# Shaping a minibinder to a YrhA family protein

An asparagine in a loop of the target offers both its side chain and its backbone for hydrogen bonding. Around it lie aromatic rings, a proline and scattered acidic groups. The target is a YrhA family protein from Bacillales, possibly a single domain of it, and the binder is a 94-residue minibinder.

Target sequence: MFVQVIDITSVNAIEFNGIYLYGIDPDDNYLDIIENNEIWHEVEENKKYLFLGDGNISWYVWDSEIDEFQVLDKPSGEVMETFESCNTMLIEALQTAIN

Starting binder: RPLRYRDLTPDERDLAQAISQFGRARARGLDPDESRRRIRYLIAEAPQSPRKRAILEFYSDAFRQSPEYLRPRRSGRVPDPDFFDAIEAEVERR

The structures here are models, and every statement about binding is a prediction drawn from them, not a measurement. Each design mutates the binder and is compared with the baseline, the best design so far.

## The first helix and the N-terminal loop

Design 1 combines Leu3Ile, Arg24Glu, Gln65Lys and Arg77Lys. Arg24, in the first helix, hydrogen-bonds to the target's Asn56 and to the backbone of its Gly18, Asp54 and Gly55, and lies against its Tyr20. The other three touch the target lightly at most. Predicted binding is far weaker, and no reliable complex emerges. Glutamate cannot donate hydrogen bonds to backbone carbonyls and brings negative charge toward the target's Asp54, making it the likeliest cause.

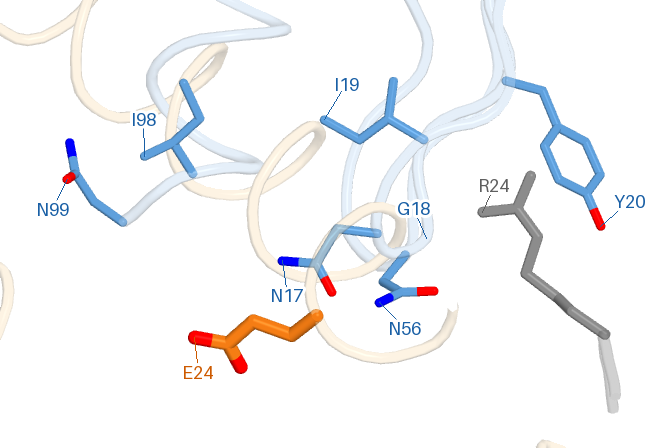
Arg24Glu on the baseline pose near the target's Gly18, Tyr20 and Asn56, with the old side chain gray, the new one orange and target residues blue. Throughout, dashed lines are the polar contacts of just the one model drawn; some don't hold up in repeat predictions, and the text doesn't count them.

Design 2 pairs Tyr5Asn with Arg74Met. Tyr5, in the N-terminal loop, rests on the target's Ile57 and bonds through its backbone to the target's Asp73. Arg74, in the fourth helix, forms a salt bridge with the target's Glu42. Predicted affinity decreases sharply, leaving the binder without a convincing position. Losing either the ring or the positive charge could be responsible.

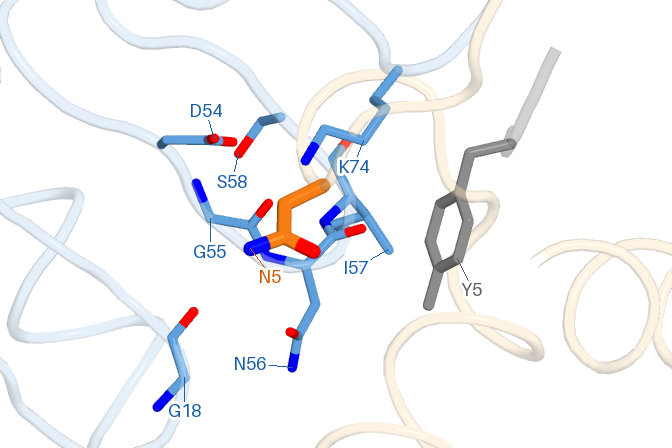
Tyr5Asn on the baseline pose near the target's Asn56, Ile57 and Lys74.

Design 3 carries Gln21Glu and Ala62His. Gln21 grazes the target's Asn56, while Ala62, in the third helix, nestles against the target's Trp59, Lys74 and Pro75. The result is much weaker predicted binding. Glu21 makes no lasting contact, and His62 only brushes Pro75. Some contacts appear elsewhere, but the binder's Arg6 loses its salt bridge to the target's Glu78, and Arg24 its bond to the Asp54 backbone. Histidine may be too large for the space alanine fills.

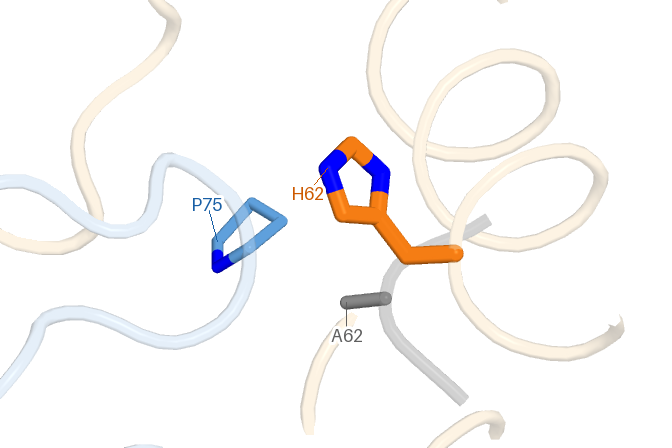
Ala62His beside the target's Pro75, with the old binder laid onto the new pose.

Design 4 introduces Leu3Glu, Tyr5Gln, Gln21Asn and Arg24Ser. Leu3 and Gln21 are marginal contacts, whereas Tyr5 covers the target's Ile57 and Arg24 reaches the backbone around its Gly55. Modeled affinity decreases greatly, and the pose is uncertain. Serine is probably too short to replace arginine's hydrogen bonds, though the tyrosine ring is gone too.

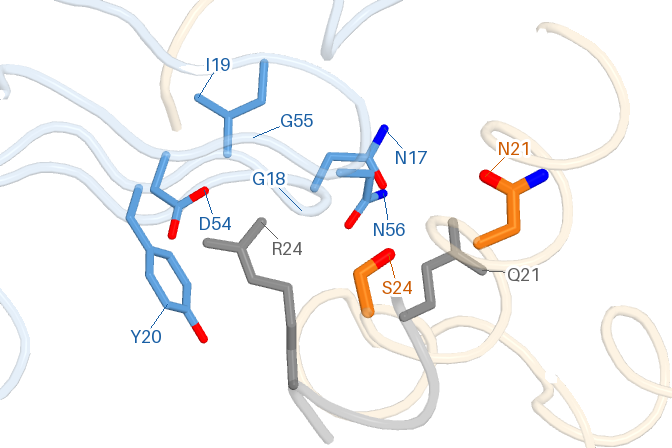
Arg24Ser and Gln21Asn on the baseline pose near the target's Gly18, Asp54, Gly55 and Asn56.

## Around the target's proline and aromatic rings

Design 5 makes Arg36Ala and Phe58Ala. Arg36, in the second helix, has no regular partner on the target, and Phe58, in the third, leans on the target's Pro75. Predicted binding is stronger, and both mutations enter the baseline. Ala58 still touches Pro75, while Ala36 stays out of contact. The phenyl ring thus seems dispensable, and alanine suits helices, but the contacts do not explain the gain or assign it to either mutation.

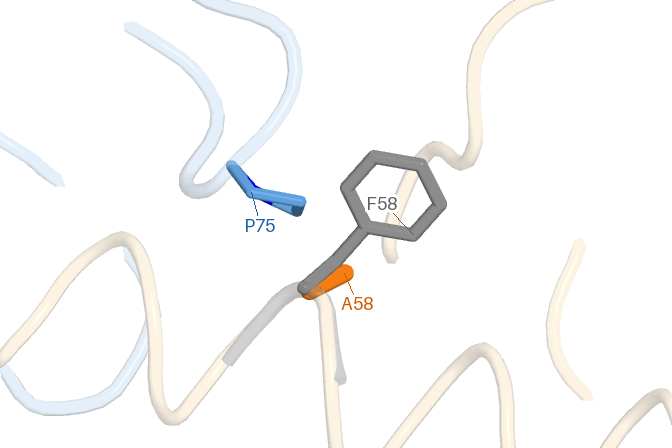
Phe58Ala beside the target's Pro75.

Design 6 tests Arg28Lys with Ser66Thr. Arg28, in the first helix, forms a salt bridge with the target's Glu15, hydrogen-bonds to its Tyr20 and lies along its Tyr30. Ser66, in a loop, touches the target's Trp40. Predicted affinity decreases. Thr66 keeps its contact and Lys28 keeps the salt bridge, but both tyrosine contacts disappear. Arginine's flat guanidinium group probably serves these rings in a way that lysine's amine cannot.

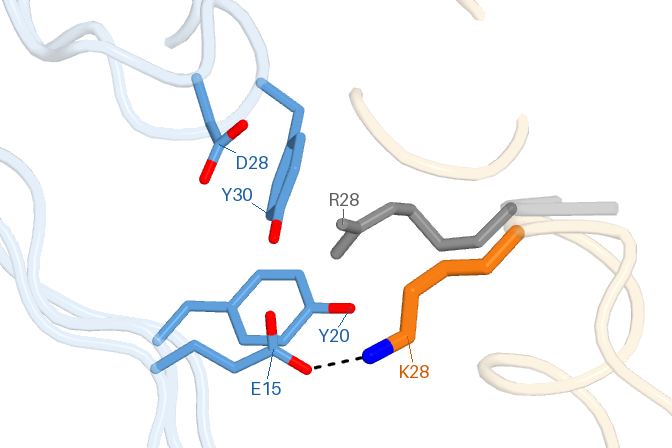
Arg28Lys among the target's Glu15, Tyr20, Asp28 and Tyr30.

Design 7 joins Leu3Phe to Glu68Lys. In the baseline, Leu3 sits against the target's Pro75. Glu68, in the fourth helix, touches and hydrogen-bonds to the target's Tyr20, despite the like charge of the target's Asp54 nearby. Binding is predicted to be far weaker, with no dependable pose. Any relief of repulsion may be outweighed by losing a hydrogen-bond acceptor, although Phe3 could also fit poorly.

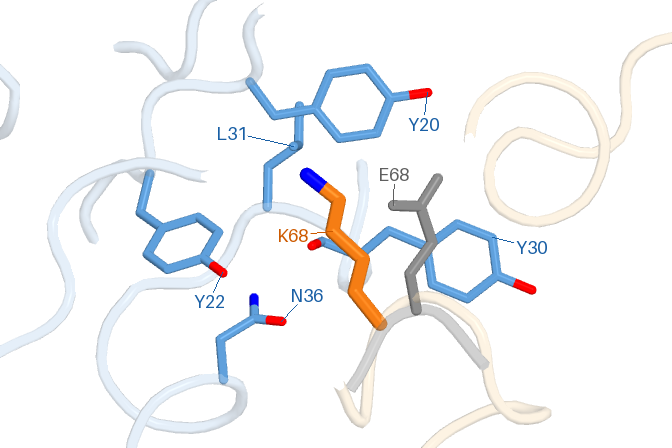
Glu68Lys on the baseline pose near the target's Tyr20, Tyr22, Tyr30 and Asn36.

Design 8 contains Arg4Asn, Ala62Tyr, Pro67Tyr and Arg71Asn. Arg4 pairs with the target's Glu78, and Ala62 meets its Trp59 and Lys74. In the fourth helix, Pro67 fits against the target's Asn36, Ile39 and Trp40, and Arg71 against its Tyr30 and Ile39. A large decrease in predicted affinity follows, and the model cannot place the binder with confidence. Tyrosines may crowd the two compact positions, while the asparagines lack arginine's reach and charge.

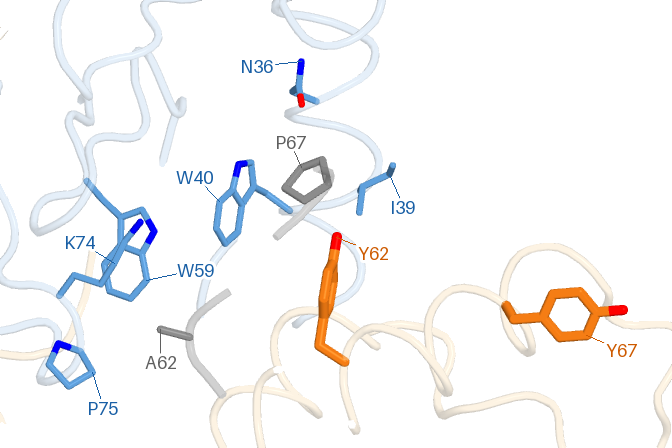
Pro67Tyr and Ala62Tyr on the baseline pose near the target's Ile39, Trp40, Trp59 and Pro75.

Design 9 couples Arg24Gly with Pro67Arg. Arg24 now forms a salt bridge with the target's Asp54 alongside its backbone hydrogen bonds, and Pro67 lies against the target's Ile39 and Trp40. Predicted binding is much weaker, and no trustworthy arrangement is found. Glycine removes the side chain behind that polar network, while arginine puts a long, charged group on a largely nonpolar patch. Either could suffice.

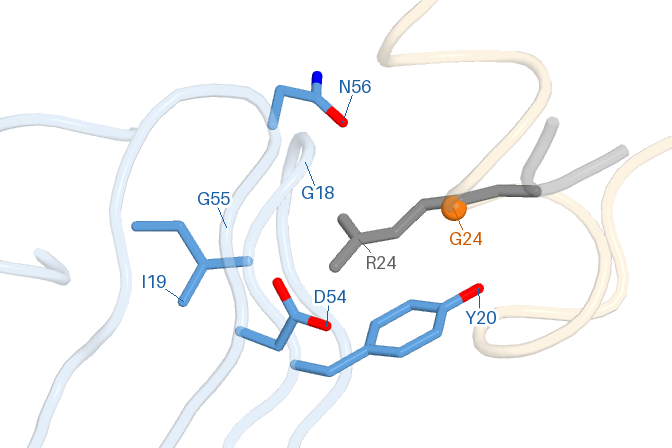
Arg24Gly on the baseline pose near the target's Gly18, Tyr20, Asp54 and Asn56.

Design 10 applies Arg28Met and Glu68Leu. Both original residues hydrogen-bond to the target's Tyr20, and Arg28 also pairs with its Glu15. Computed affinity decreases steeply. The binder shifts, with Met28 on the target's Tyr20 and Tyr30, and Leu68 on its Ile39 and Trp40. The binder's Gln17 loses its hold on the target's Asn56 and Ile57. Nonpolar contact apparently cannot replace the directional bonds that help set the pose.

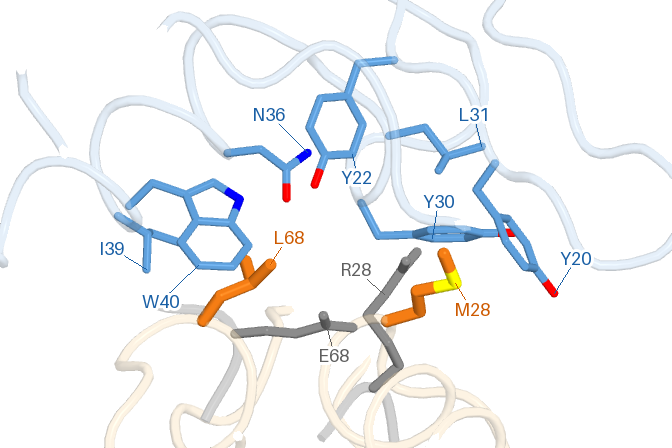
Arg28Met and Glu68Leu near the target's Tyr20, Tyr30, Ile39 and Trp40, with the old binder laid onto the new pose.

Design 11 brings together Gln21Asp, Tyr59Gln, Arg71Ile and Arg74Asn. The binder's Tyr59 lies on the target's Lys74 and Pro75 and hydrogen-bonds to that lysine's backbone. Gln21 skims the target's Asn56, Arg71 covers its Tyr30 and Ile39, and Arg74 pairs with its Glu42. Far weaker binding is predicted, without a settled pose. Besides removing a ring, the mutations make the binder more negative, which probably suits this acidic target poorly.

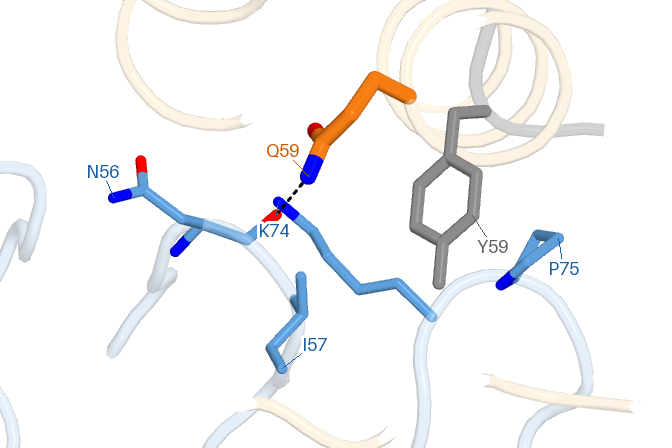
Tyr59Gln near the target's Asn56, Ile57, Lys74 and Pro75.

## The asparagine loop and its surroundings

Design 12 comprises Leu3Met, Arg6Ile, Gln17Trp and Ser66Gln. Gln17, in the first helix, hydrogen-bonds to the target's Asn56 and touches its Ile57. Leu3, Arg6 and Ser66 rest on the target's Pro75, Met80 and Trp40, respectively. Predicted affinity decreases markedly, and the complex is no longer well defined. Tryptophan may be too bulky beside Asn56, but its effect cannot be separated from the others.

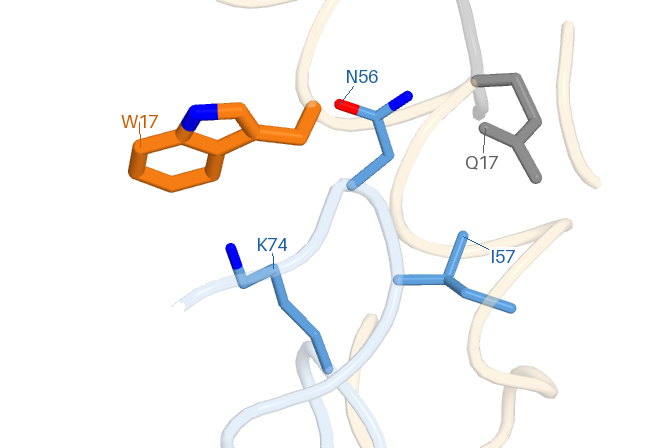
Gln17Trp on the baseline pose near the target's Asn56, Ile57 and Lys74.

Design 13 consists of Leu3Ile, Gln17His, Ile43Leu and Ser75Arg. Leu3 touches the target's Pro75 and Gln17 its Asn56 and Ile57, while Ile43 and Ser75 have no consistent target contact. Predicted affinity increases, and all four mutations are carried forward. Ile3 stays on Pro75, and Leu43 remains out of contact. His17 keeps glutamine's contacts and also lies against Asn56, although Arg24 stops bonding to that residue. Arg75, in the fourth helix, gains a salt bridge with the target's Glu35. The added ion pair and the histidine's packing are both plausible contributors.

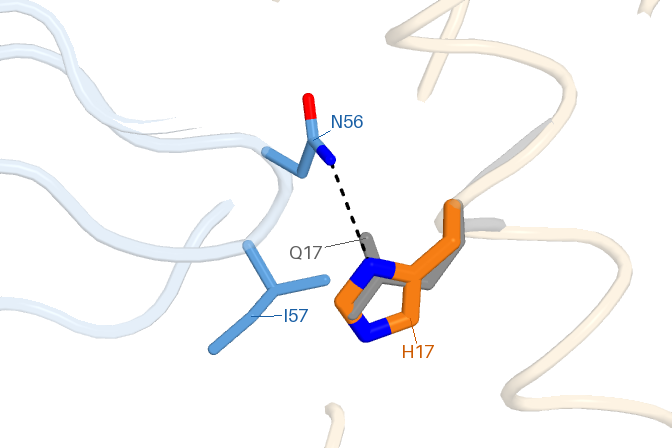
Gln17His beside the target's Asn56 and Ile57.

Design 14 combines Ser20Thr and Leu30Arg. Ser20, in the first helix, touches the target's Asn56 and hydrogen-bonds to its backbone, while Leu30 sits in a loop with no regular target partner. Predicted binding is essentially unchanged, so the baseline stays. Thr20 preserves serine's contacts, and Arg30 forms a salt bridge with the target's Glu15. That bridge may add little because the binder's Arg28 already engages the same glutamate.

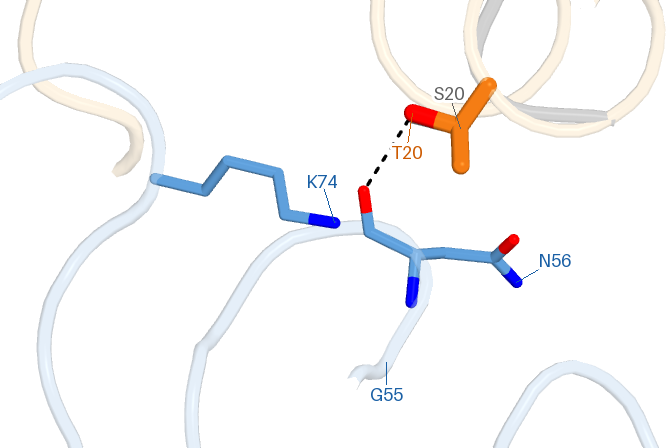
Ser20Thr beside the target's Gly55, Asn56 and Lys74.

## Across the binding face

Design 15 makes Arg6Tyr, Ser20Gly, Pro67Leu and Arg71Ser. Arg6 touches the target's Met80, and Ser20 bonds to its Asn56 backbone. Pro67 and Arg71 both meet the target's Asn36 and Ile39, the arginine with a hydrogen bond to Asn36. Modeled binding is far weaker, and the binder's placement is unreliable. Glycine and serine probably forfeit those hydrogen bonds, while leucine may not reproduce proline's compact, rigid fit.

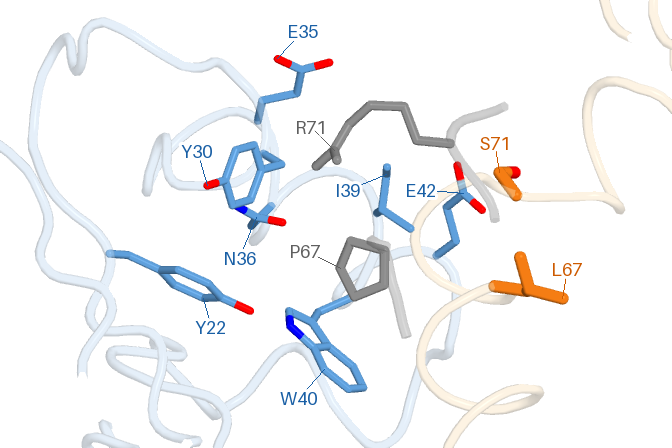
Pro67Leu and Arg71Ser on the baseline pose near the target's Asn36, Ile39 and Trp40.

Design 16 carries Arg24Met, Ala58Val, Tyr59Val and Glu68Asp. Arg24 engages the target's Gly18 and Asp54, Ala58 and Tyr59 lie on its Pro75, and Glu68 bonds to its Tyr20. Predicted affinity decreases by a wide margin, with no credible pose. Methionine approaches arginine's length but, like the other replacements at position 24, lacks its charged donor group. The helix-disfavoring valines and shorter aspartate may add to the cost.

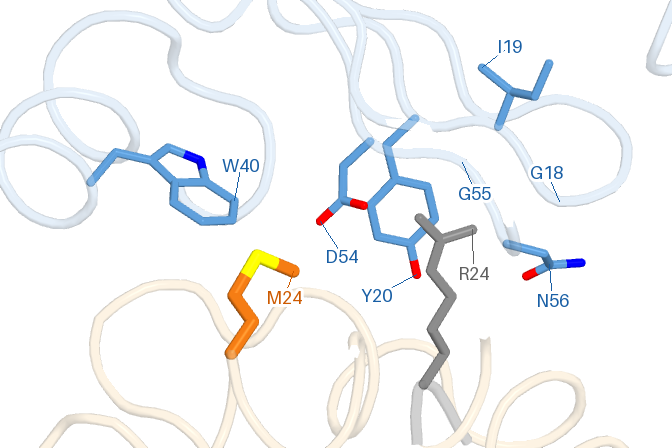
Arg24Met on the baseline pose near the target's Gly18, Tyr20, Asp54 and Gly55.

Design 17 pairs Ile3Gln with Ala62Val. Both original residues touch the target's Pro75, and Ala62 also meets its Trp59 and Lys74. Predicted binding becomes much weaker, and the model gives no firm complex. Together with the histidine and tyrosine variants, this suggests little room at position 62, though a polar Gln3 may also be at fault.

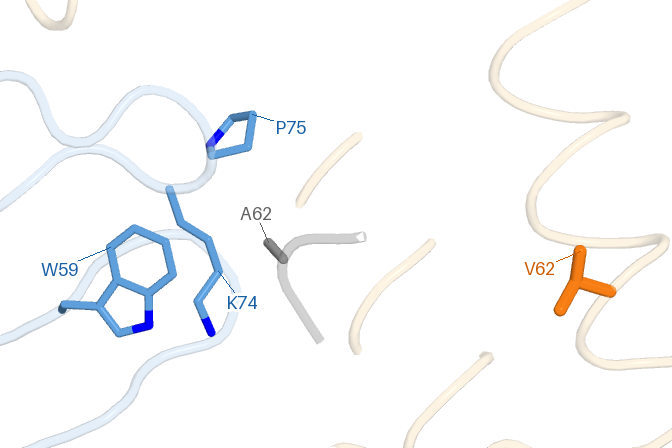
Ala62Val on the baseline pose near the target's Trp59, Lys74 and Pro75.

Design 18 tests Ser20Thr with Lys52Phe. Ser20 bonds to the backbone of the target's Asn56, and Lys52, in the third helix, makes no sustained target contact. Predicted binding is weaker. Thr20 again keeps serine's contacts, and Phe52 stays clear of the target. The binder gains contacts with the target's Asn29 and Tyr30, but Arg6 leaves the target's Met80. Since threonine is tolerated in design 14, suspicion falls on Phe52, although Arg30 could have masked a cost there.

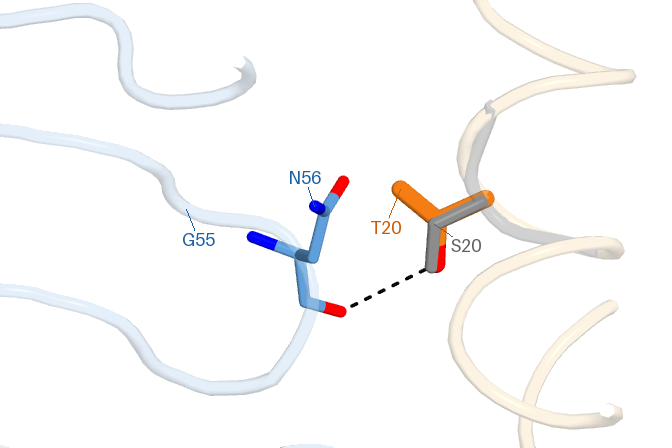
Ser20Thr beside the target's Gly55 and Asn56.

## What the target asks of a binder

Design 13 is the best overall, with a confidently modeled interface and far stronger predicted binding than the start. It carries Leu3Ile, Gln17His, Arg36Ala, Ile43Leu, Phe58Ala and Ser75Arg.

Final binder: RPIRYRDLTPDERDLAHAISQFGRARARGLDPDESARRIRYLLAEAPQSPRKRAILEAYSDAFRQSPEYLRPRRRGRVPDPDFFDAIEAEVERR

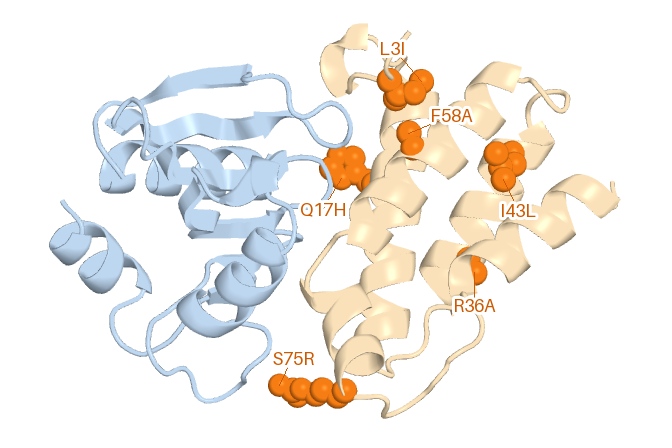
The final complex, with the target pale blue, the binder pale orange and side chains that differ from the start as orange spheres.

Because mutations come in groups, the preferences at individual positions are inferences. In the binder's first helix, the predictions favor Arg24 for the target's Asp54 and nearby backbone, and Arg28 for its Glu15, Tyr20 and Tyr30. The target's Asn56 is served by a moderately sized hydrogen-bonding residue at binder position 17 and a small hydroxyl side chain at 20.

Around the target's Ile57, Lys74 and Pro75, the predictions favor tyrosines at binder positions 5 and 59, an aliphatic residue at 3, and alanines at 58 and 62. In the fourth helix, they favor compact Pro67 against the target's Ile39 and Trp40, Glu68 for its Tyr20, and arginines at 71, 74 and 75 for its Asn36, Glu42 and Glu35, respectively.

The changes to avoid, as modeled, are enlarging binder positions 62 or 67, removing Arg24 or the contacting tyrosines, and trading the hydrogen bonds to the target's Tyr20 for nonpolar contact alone.